Engineer: The site on our target, the UPF0102 protein ENL23_02985, sets exposed hydrophobic side chains right beside a run of arginines. How does a helical minibinder cover greasy surface while accommodating that much positive charge?

Target sequence: MNRRERIGKEGERAACEYLHKEGYSLIERNWRCPFGEIDIIARDGDTLAFVEVKRRSRSGYGGAEGALTLHKQRRIVAAARMYLSQVESDLPVRFDLVAIEKGRLSLFKSAFELEDRCTPTL

Starting binder: GEQARKLARVAELVLRFAERARGVYERIRADPDATFDPLFDAHERFKDEFERLVERLGLDDDARAAAQELWEDGFDLAIFFFLDLLDYRAANQ

A model of the two together, with the target as the first chain:
Amino acid sequence: MNRRERIGKEGERAACEYLHKEGYSLIERNWRCPFGEIDIIARDGDTLAFVEVKRRSRSGYGGAEGALTLHKQRRIVAAARMYLSQVESDLPVRFDLVAIEKGRLSLFKSAFELEDRCTPTL
Amino acid sequence: GEQARKLARVAELVLRFAERARGVYERIRADPDATFDPLFDAHERFKDEFERLVERLGLDDDARAAAQELWEDGFDLAIFFFLDLLDYRAANQ
């Protein structure tokens, strides 16, 4: 087990604790499918939240919320759609971001939207 | 130059994947009992082939960035096919 994996898991654990204090109820961690991964799946009241945990590099532009590329968003959406195909849920869904900067955690609800109409370049 | 020829080999690999992925997509779409496994498998093979090719080519930094964009284009196509299949199956329940 390499150091980067341990640091990533510690950040996810801290995000779970933070989300619990914000009133979320945890459902899953590190849910994976062939096209993507969801760091945290949780409920925020009657909303099903797919949460990405992102650690900000100081040299990154726009902070942690600005570093989430469209490629990454598409992978999160693909994973969420796979999860939803396996569970029976009619809850509204939301994509949230927990940003970690120098040990500070920030929550950004609705950090991006489900993008259904993206035409691939190929 | 040399780097452009190396990138052309990467582009050809991506285009071959695109053709294979489209064929797999069409077969899955036509068969309501098919799993998505052939699409997942095609993508995994593409990833392995891409990594091996890029490792052998010795791309400079600019060519490596361009190859990465080509990789992302292929990945986006696989995701697009996957999401379209999910939509299609939901509409035909």

Analyst: All structures and outcomes here are computed, and none is an experimental measurement. The binder's second helix meets the target's loop at P34 and F35, while its third lies along the target helix bearing H71, R74, R75, A78, R81 and M82.

Engineer: Take the binder mutations L15→N/I79→L/L86→Q. I79 packs against target F35, R74, R75 and A78, L86 meets target R81, and L15 grazes target L122.

Analyst: The variant ranks far lower, with no reliable bound structure. Altered branching at central position 79 or polarity replacing either leucine could be responsible.

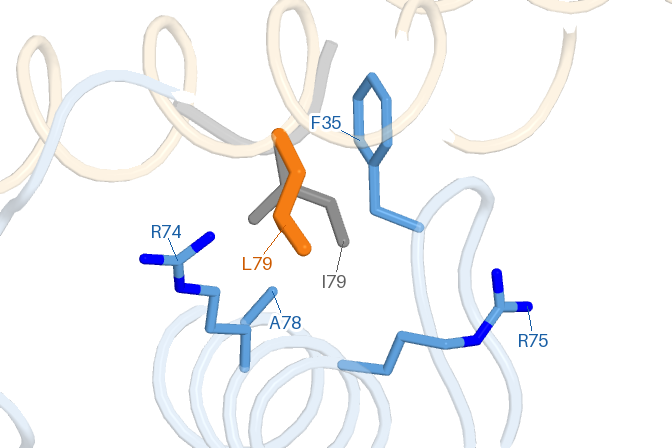
Binder I79→L beside target F35, R74, R75 and A78, with the old side chain gray, the new one orange and target residues blue. In every panel, a dashed line is a polar contact in that particular model; some don't hold up in repeat predictions, and the text doesn't count them.

Engineer: What about F40→Y/H43→I/D73→N? F40 lies against target P34, F35 and M82, H43 against F35, and D73 against target T121 and L122.

Analyst: Predicted binding is improved, making this the running best. Y40 keeps the same partners, I43 still meets target F35, and N73 only brushes the target. Binder E69 gains a hydrogen bond to target H71. Isoleucine may suit the nonpolar loop better than histidine, though no mutation is isolated.

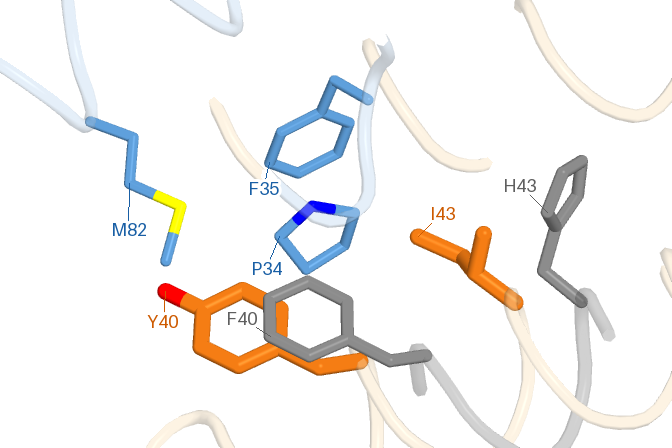
F40→Y and H43→I with target P34, F35 and M82.

Engineer: On that background, E44→R/I79→V/F82→H? E44 skims target P34, I79 is central, and F82 contacts target F35, A78, R81 and M82.

Analyst: This is predicted to be very damaging, and no convincing complex emerges. A smaller, polar ring at 82 may cover the hydrophobic patch poorly, but the other mutations could contribute.

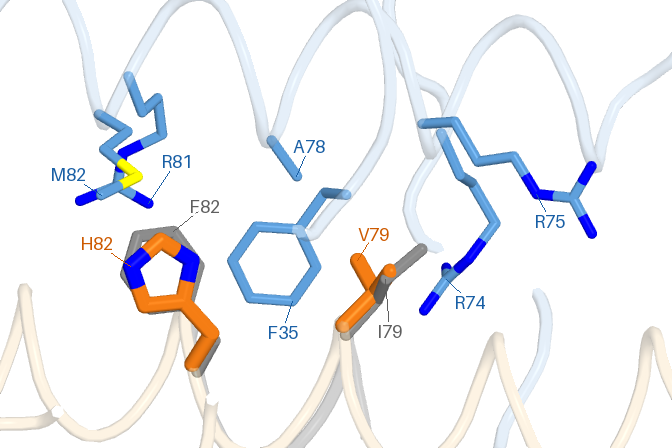
I79→V and F82→H with target F35, A78, M82 and nearby arginines.

Engineer: Consider F75→M/F80→H/L83→H. Binder F75 rests on target F35 and R75, F80 on target T119 and P120, and L83 on target R81.

Analyst: It ranks higher and becomes the running best. H83 packs against target V77, A78 and R81 and hydrogen bonds to R81. M75 retains target R75, while H80 just reaches target C118. A ring that both packs and hydrogen bonds plausibly suits this mixed surface, although the three mutations share the credit.

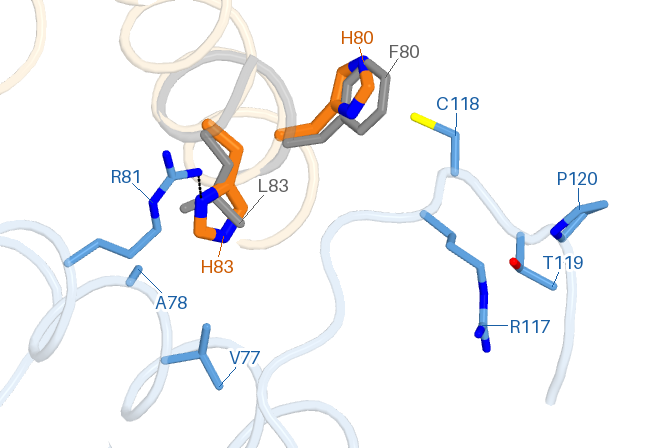
L83→H and F80→H with target V77, A78, R81 and C118.

Engineer: And R20→E/E72→D/F82→Y? R20 has no lasting target contact, E72 touches target H71 and forms a salt bridge with target R75, and F82 covers the hydrophobic patch.

Analyst: Predicted binding is essentially unchanged, so the running best stands. D72 preserves both interactions. Y82 loses its packing against target R81 but hydrogen bonds to the backbone of target M82, perhaps an even trade.

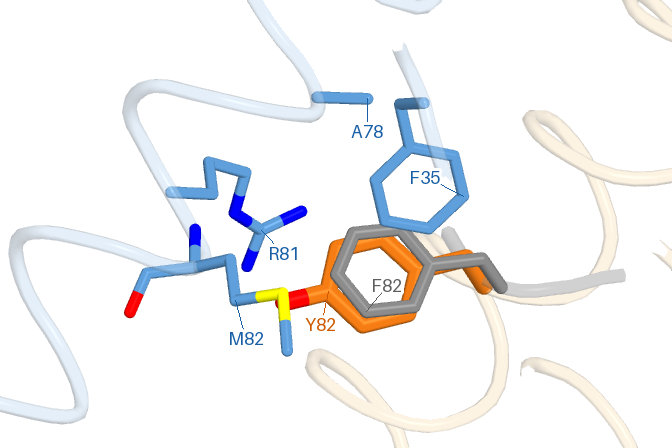
F82→Y with target F35, A78, R81 and M82.

Engineer: Suppose E72→D/I79→V/F82→Y, shortening both the acid paired with target R75 and the central isoleucine, and adding a hydroxyl over the patch.

Analyst: The combination is predicted to be tolerated, without gain. V79 gives up target R75 but holds F35, R74 and A78. Since valine can fit here, suspicion for the earlier collapse shifts toward F82→H or E44→R.

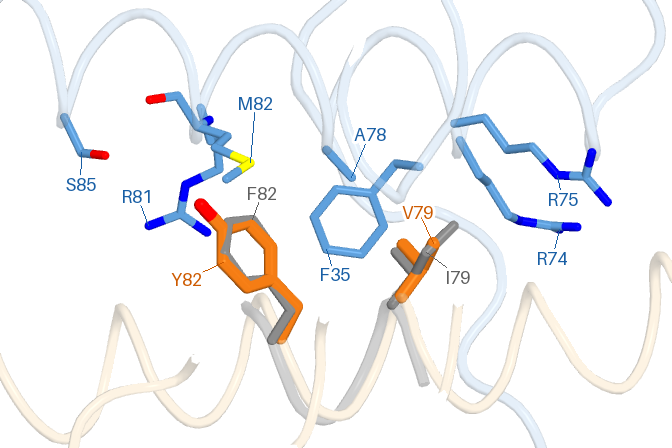
F82→Y and I79→V with target F35, R74, R75, A78 and M82.

Engineer: How does G1→S/A4→G/E72→D fare? Only E72 steadily touches the target, at H71 and R75.

Analyst: It ranks about level with the running best. D72 keeps the salt bridge, suggesting that the shorter acid reaches far enough.

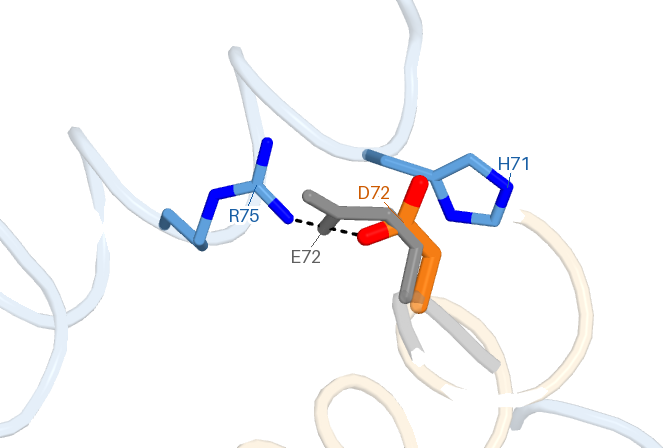
E72→D with target H71 and R75.

Engineer: Then A8→R/R27→A/F82→Y? A8 and R27, in the first helix, make no steady target contact, while F82 sits on the patch.

Analyst: The predicted effect is neutral. Positions 8 and 27 stay clear of the target, and Y82 again bonds to the backbone of target M82.

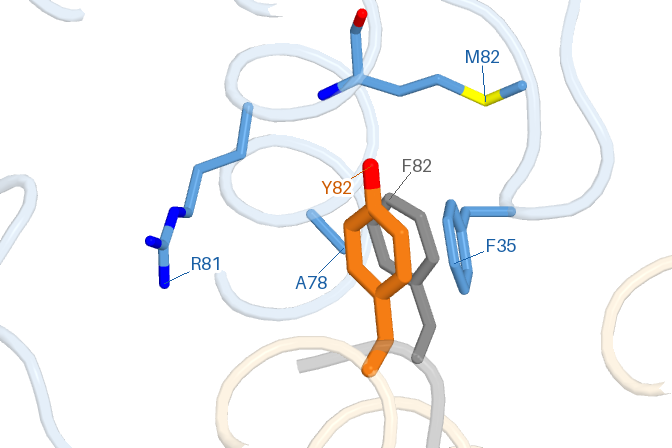
F82→Y against target F35, A78, R81 and M82.

Engineer: What if A8→R/E72→D/F82→Y combines that noncontact position with the ones facing target R75 and M82?

Analyst: Predicted binding hardly moves. The salt bridge and backbone hydrogen bond both appear. Binder K47 no longer sits near the like charge of target R75, but that brings no evident benefit.

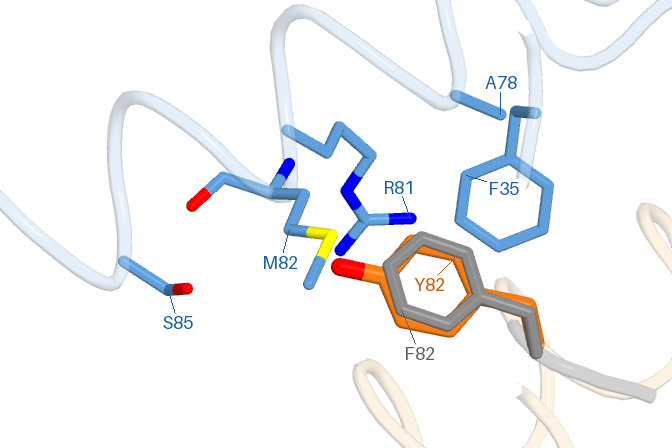
F82→Y near target F35, A78, R81, M82 and S85.

Engineer: Try A8→E/Y40→F/D60→T. Y40 covers target P34, F35 and M82, and the others lack stable contacts.

Analyst: These mutations are predicted to be tolerated. F40 keeps all three partners, so the hydroxyl looks dispensable. The earlier gain therefore probably owes more to H43→I or D73→N.

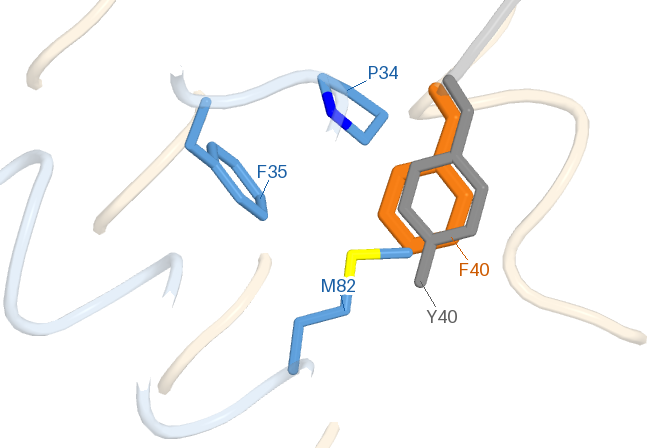
Y40→F with target P34, F35 and M82.

Engineer: What happens with E44→A/E69→W/D76→S? E44 brushes target C33 and P34. E69 and D76 both hydrogen bond to target H71, and D76 forms a salt bridge with target R74.

Analyst: Predicted binding is reduced. A44 loses contact, and W69 merely grazes target H71. S76 hydrogen bonds to target H71 and R74 but cannot form a salt bridge. Removing three acids facing a basic target likely weakens electrostatic attraction.

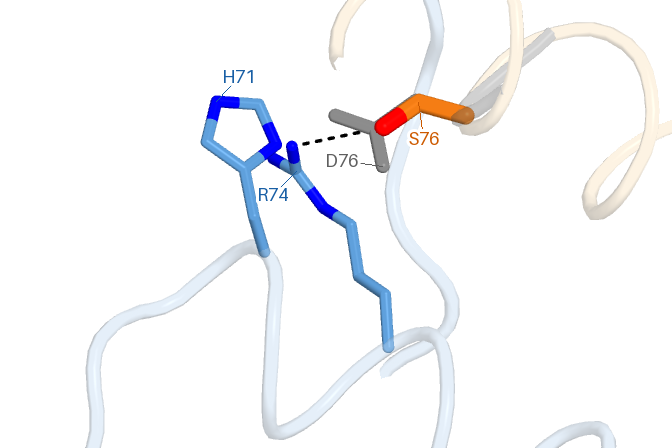
D76→S with target H71 and R74.

Engineer: And E44→R/E72→D/F82→E? E44 borders target P34, E72 pairs with target R75, and F82 spans target F35, A78, R81 and M82.

Analyst: That is predicted to destabilize the complex severely. E82 retains only target F35, D72 lacks its salt bridge, and binder H83 and L86 lose packing too. A carboxylate on the hydrophobic patch is probably costly to desolvate, even with arginines nearby, though R44 may add to the harm.

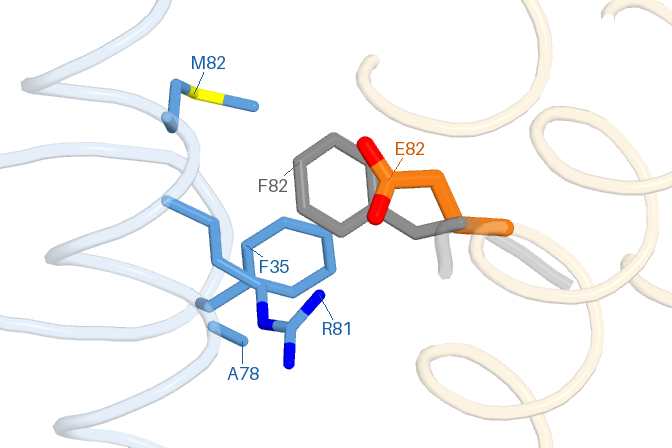
F82→E with target F35, A78, R81 and M82.

Engineer: Consider the aromatic exchanges Y40→F/W71→F/F82→Y. Y40 and F82 both meet target F35 and M82, while binder W71 scarcely reaches target R75.

Analyst: The ranking is about the same. F40 and Y82 both hold those partners, and F71 remains peripheral. Keeping the rings apparently preserves enough coverage.

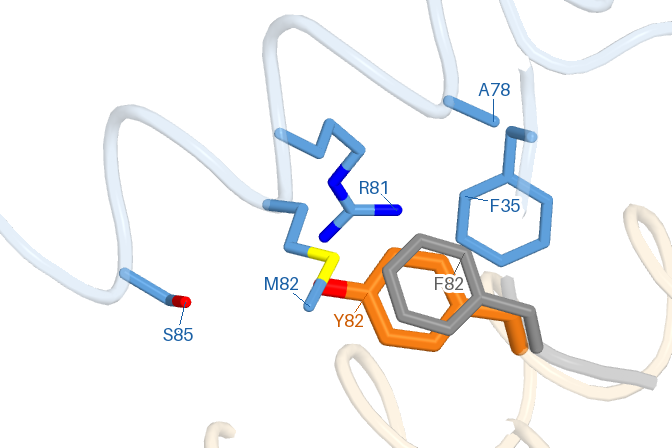
F82→Y among target F35, A78, R81 and M82.

Engineer: How about D37→N/Y40→F/E72→D? D37 has no regular partner, Y40 covers the target loop, and E72 pairs with target R75.

Analyst: Predicted binding is unchanged. N37 stays off the interface, and F40 and D72 keep their contacts. Losing an acid that pairs with nothing seems to cost little.

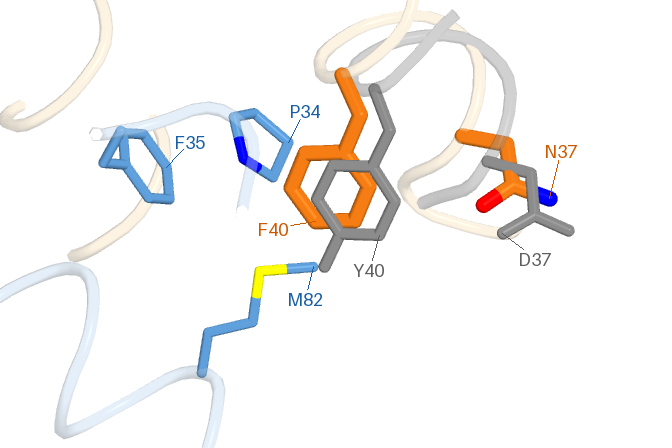
Y40→F and D37→N with target P34, F35 and M82.

Engineer: Take I43→E/E69→L/L86→V. I43 packs against target P34 and F35, E69 bonds to target H71, and L86 leans on target R81.

Analyst: The predicted effect is strongly negative. E43 keeps target F35 but loses P34, L69 loses target H71, and V86 still reaches target R81. Charge against the nonpolar loop and the missing hydrogen bond are both plausible causes.

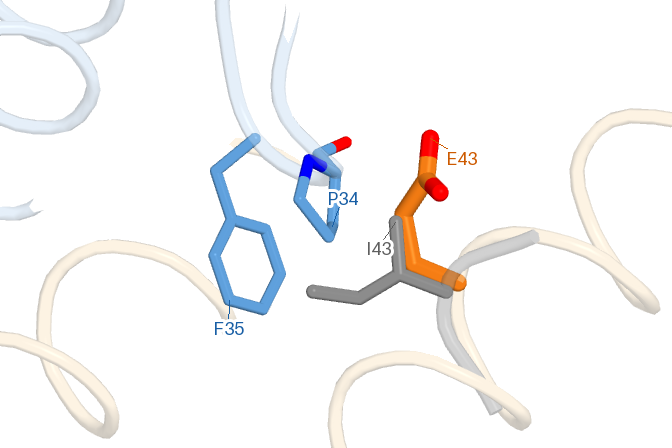
I43→E with target P34 and F35.

Engineer: What of E72→N/F82→V/D87→E? E72 and D87 form salt bridges with target R75 and R81 respectively, and F82 fills the patch.

Analyst: It ranks much lower. N72 replaces its salt bridge with a hydrogen bond, E87 only skims target R81, and V82 reaches just target F35. Valine is hydrophobic but probably too small, although the lost charge pairs confound that reading.

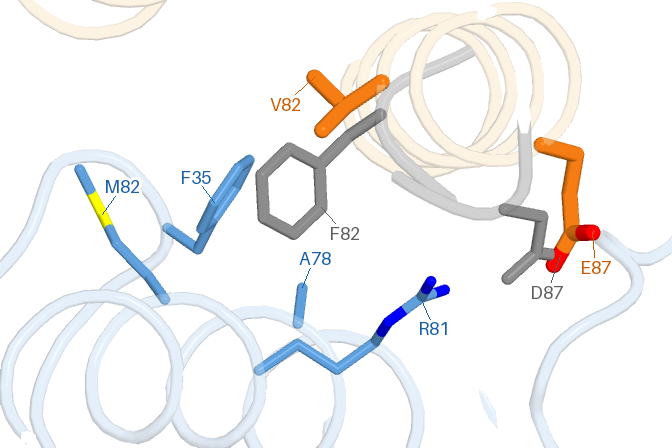
F82→V and D87→E with target F35, A78, R81 and M82.

Engineer: And E44→N/M75→K/D76→N? E44 edges the target loop, M75 lies against target R75, and D76 engages target H71 and R74.

Analyst: The variant is predicted to be highly damaging, with no dependable binding mode. Adding lysine beside arginine while neutralizing two acids likely works against the site's positive charge.

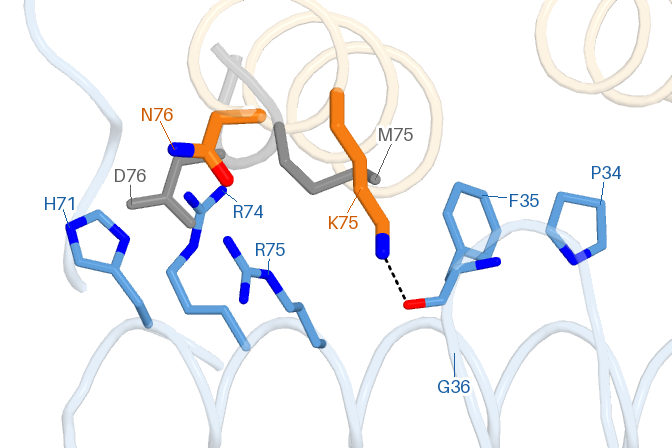
D76→N and M75→K with target F35, H71, R74 and R75.

Engineer: Which design comes out best overall?

Analyst: The one carrying F40→Y/H43→I/D73→N and F75→M/F80→H/L83→H, which ranks above the start and has a confidently predicted interface.

Final binder: GEQARKLARVAELVLRFAERARGVYERIRADPDATFDPLYDAIERFKDEFERLVERLGLDDDARAAAQELWENGMDLAIHFFHDLLDYRAANQ

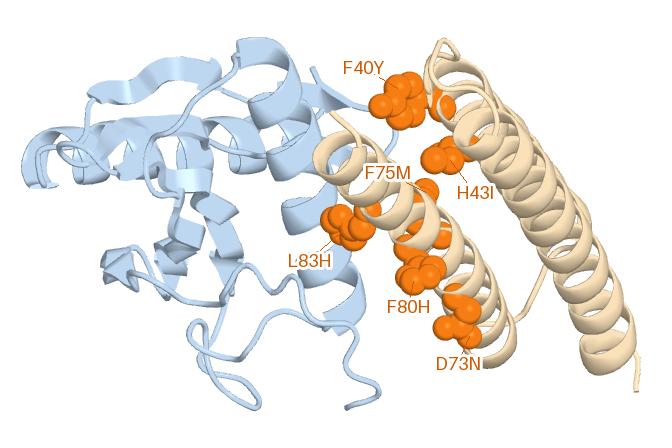
The whole final complex, with the target pale blue, the binder pale orange and side chains differing from the start as orange spheres.

Engineer: So what does this target want from a binder?

Analyst: The predictions favor a hydrophobic center over target P34, F35, A78 and M82: phenylalanine or tyrosine at binder 40 and 82, isoleucine at 43, and isoleucine or valine at 79. Around it they favor acids, with E69 at target H71, either acid at 72 for target R75, D76 for target R74 and D87 for target R81. M75 packs against target R75, and H83 and L86 against target R81.

They disfavor charge at 43 or 82, a small or polar replacement for the ring at 82, lysine at 75, and neutralizing the paired acids. Every variant changing E44 also ranks lower. Because mutations come in groups, these preferences are inferences rather than isolated effects.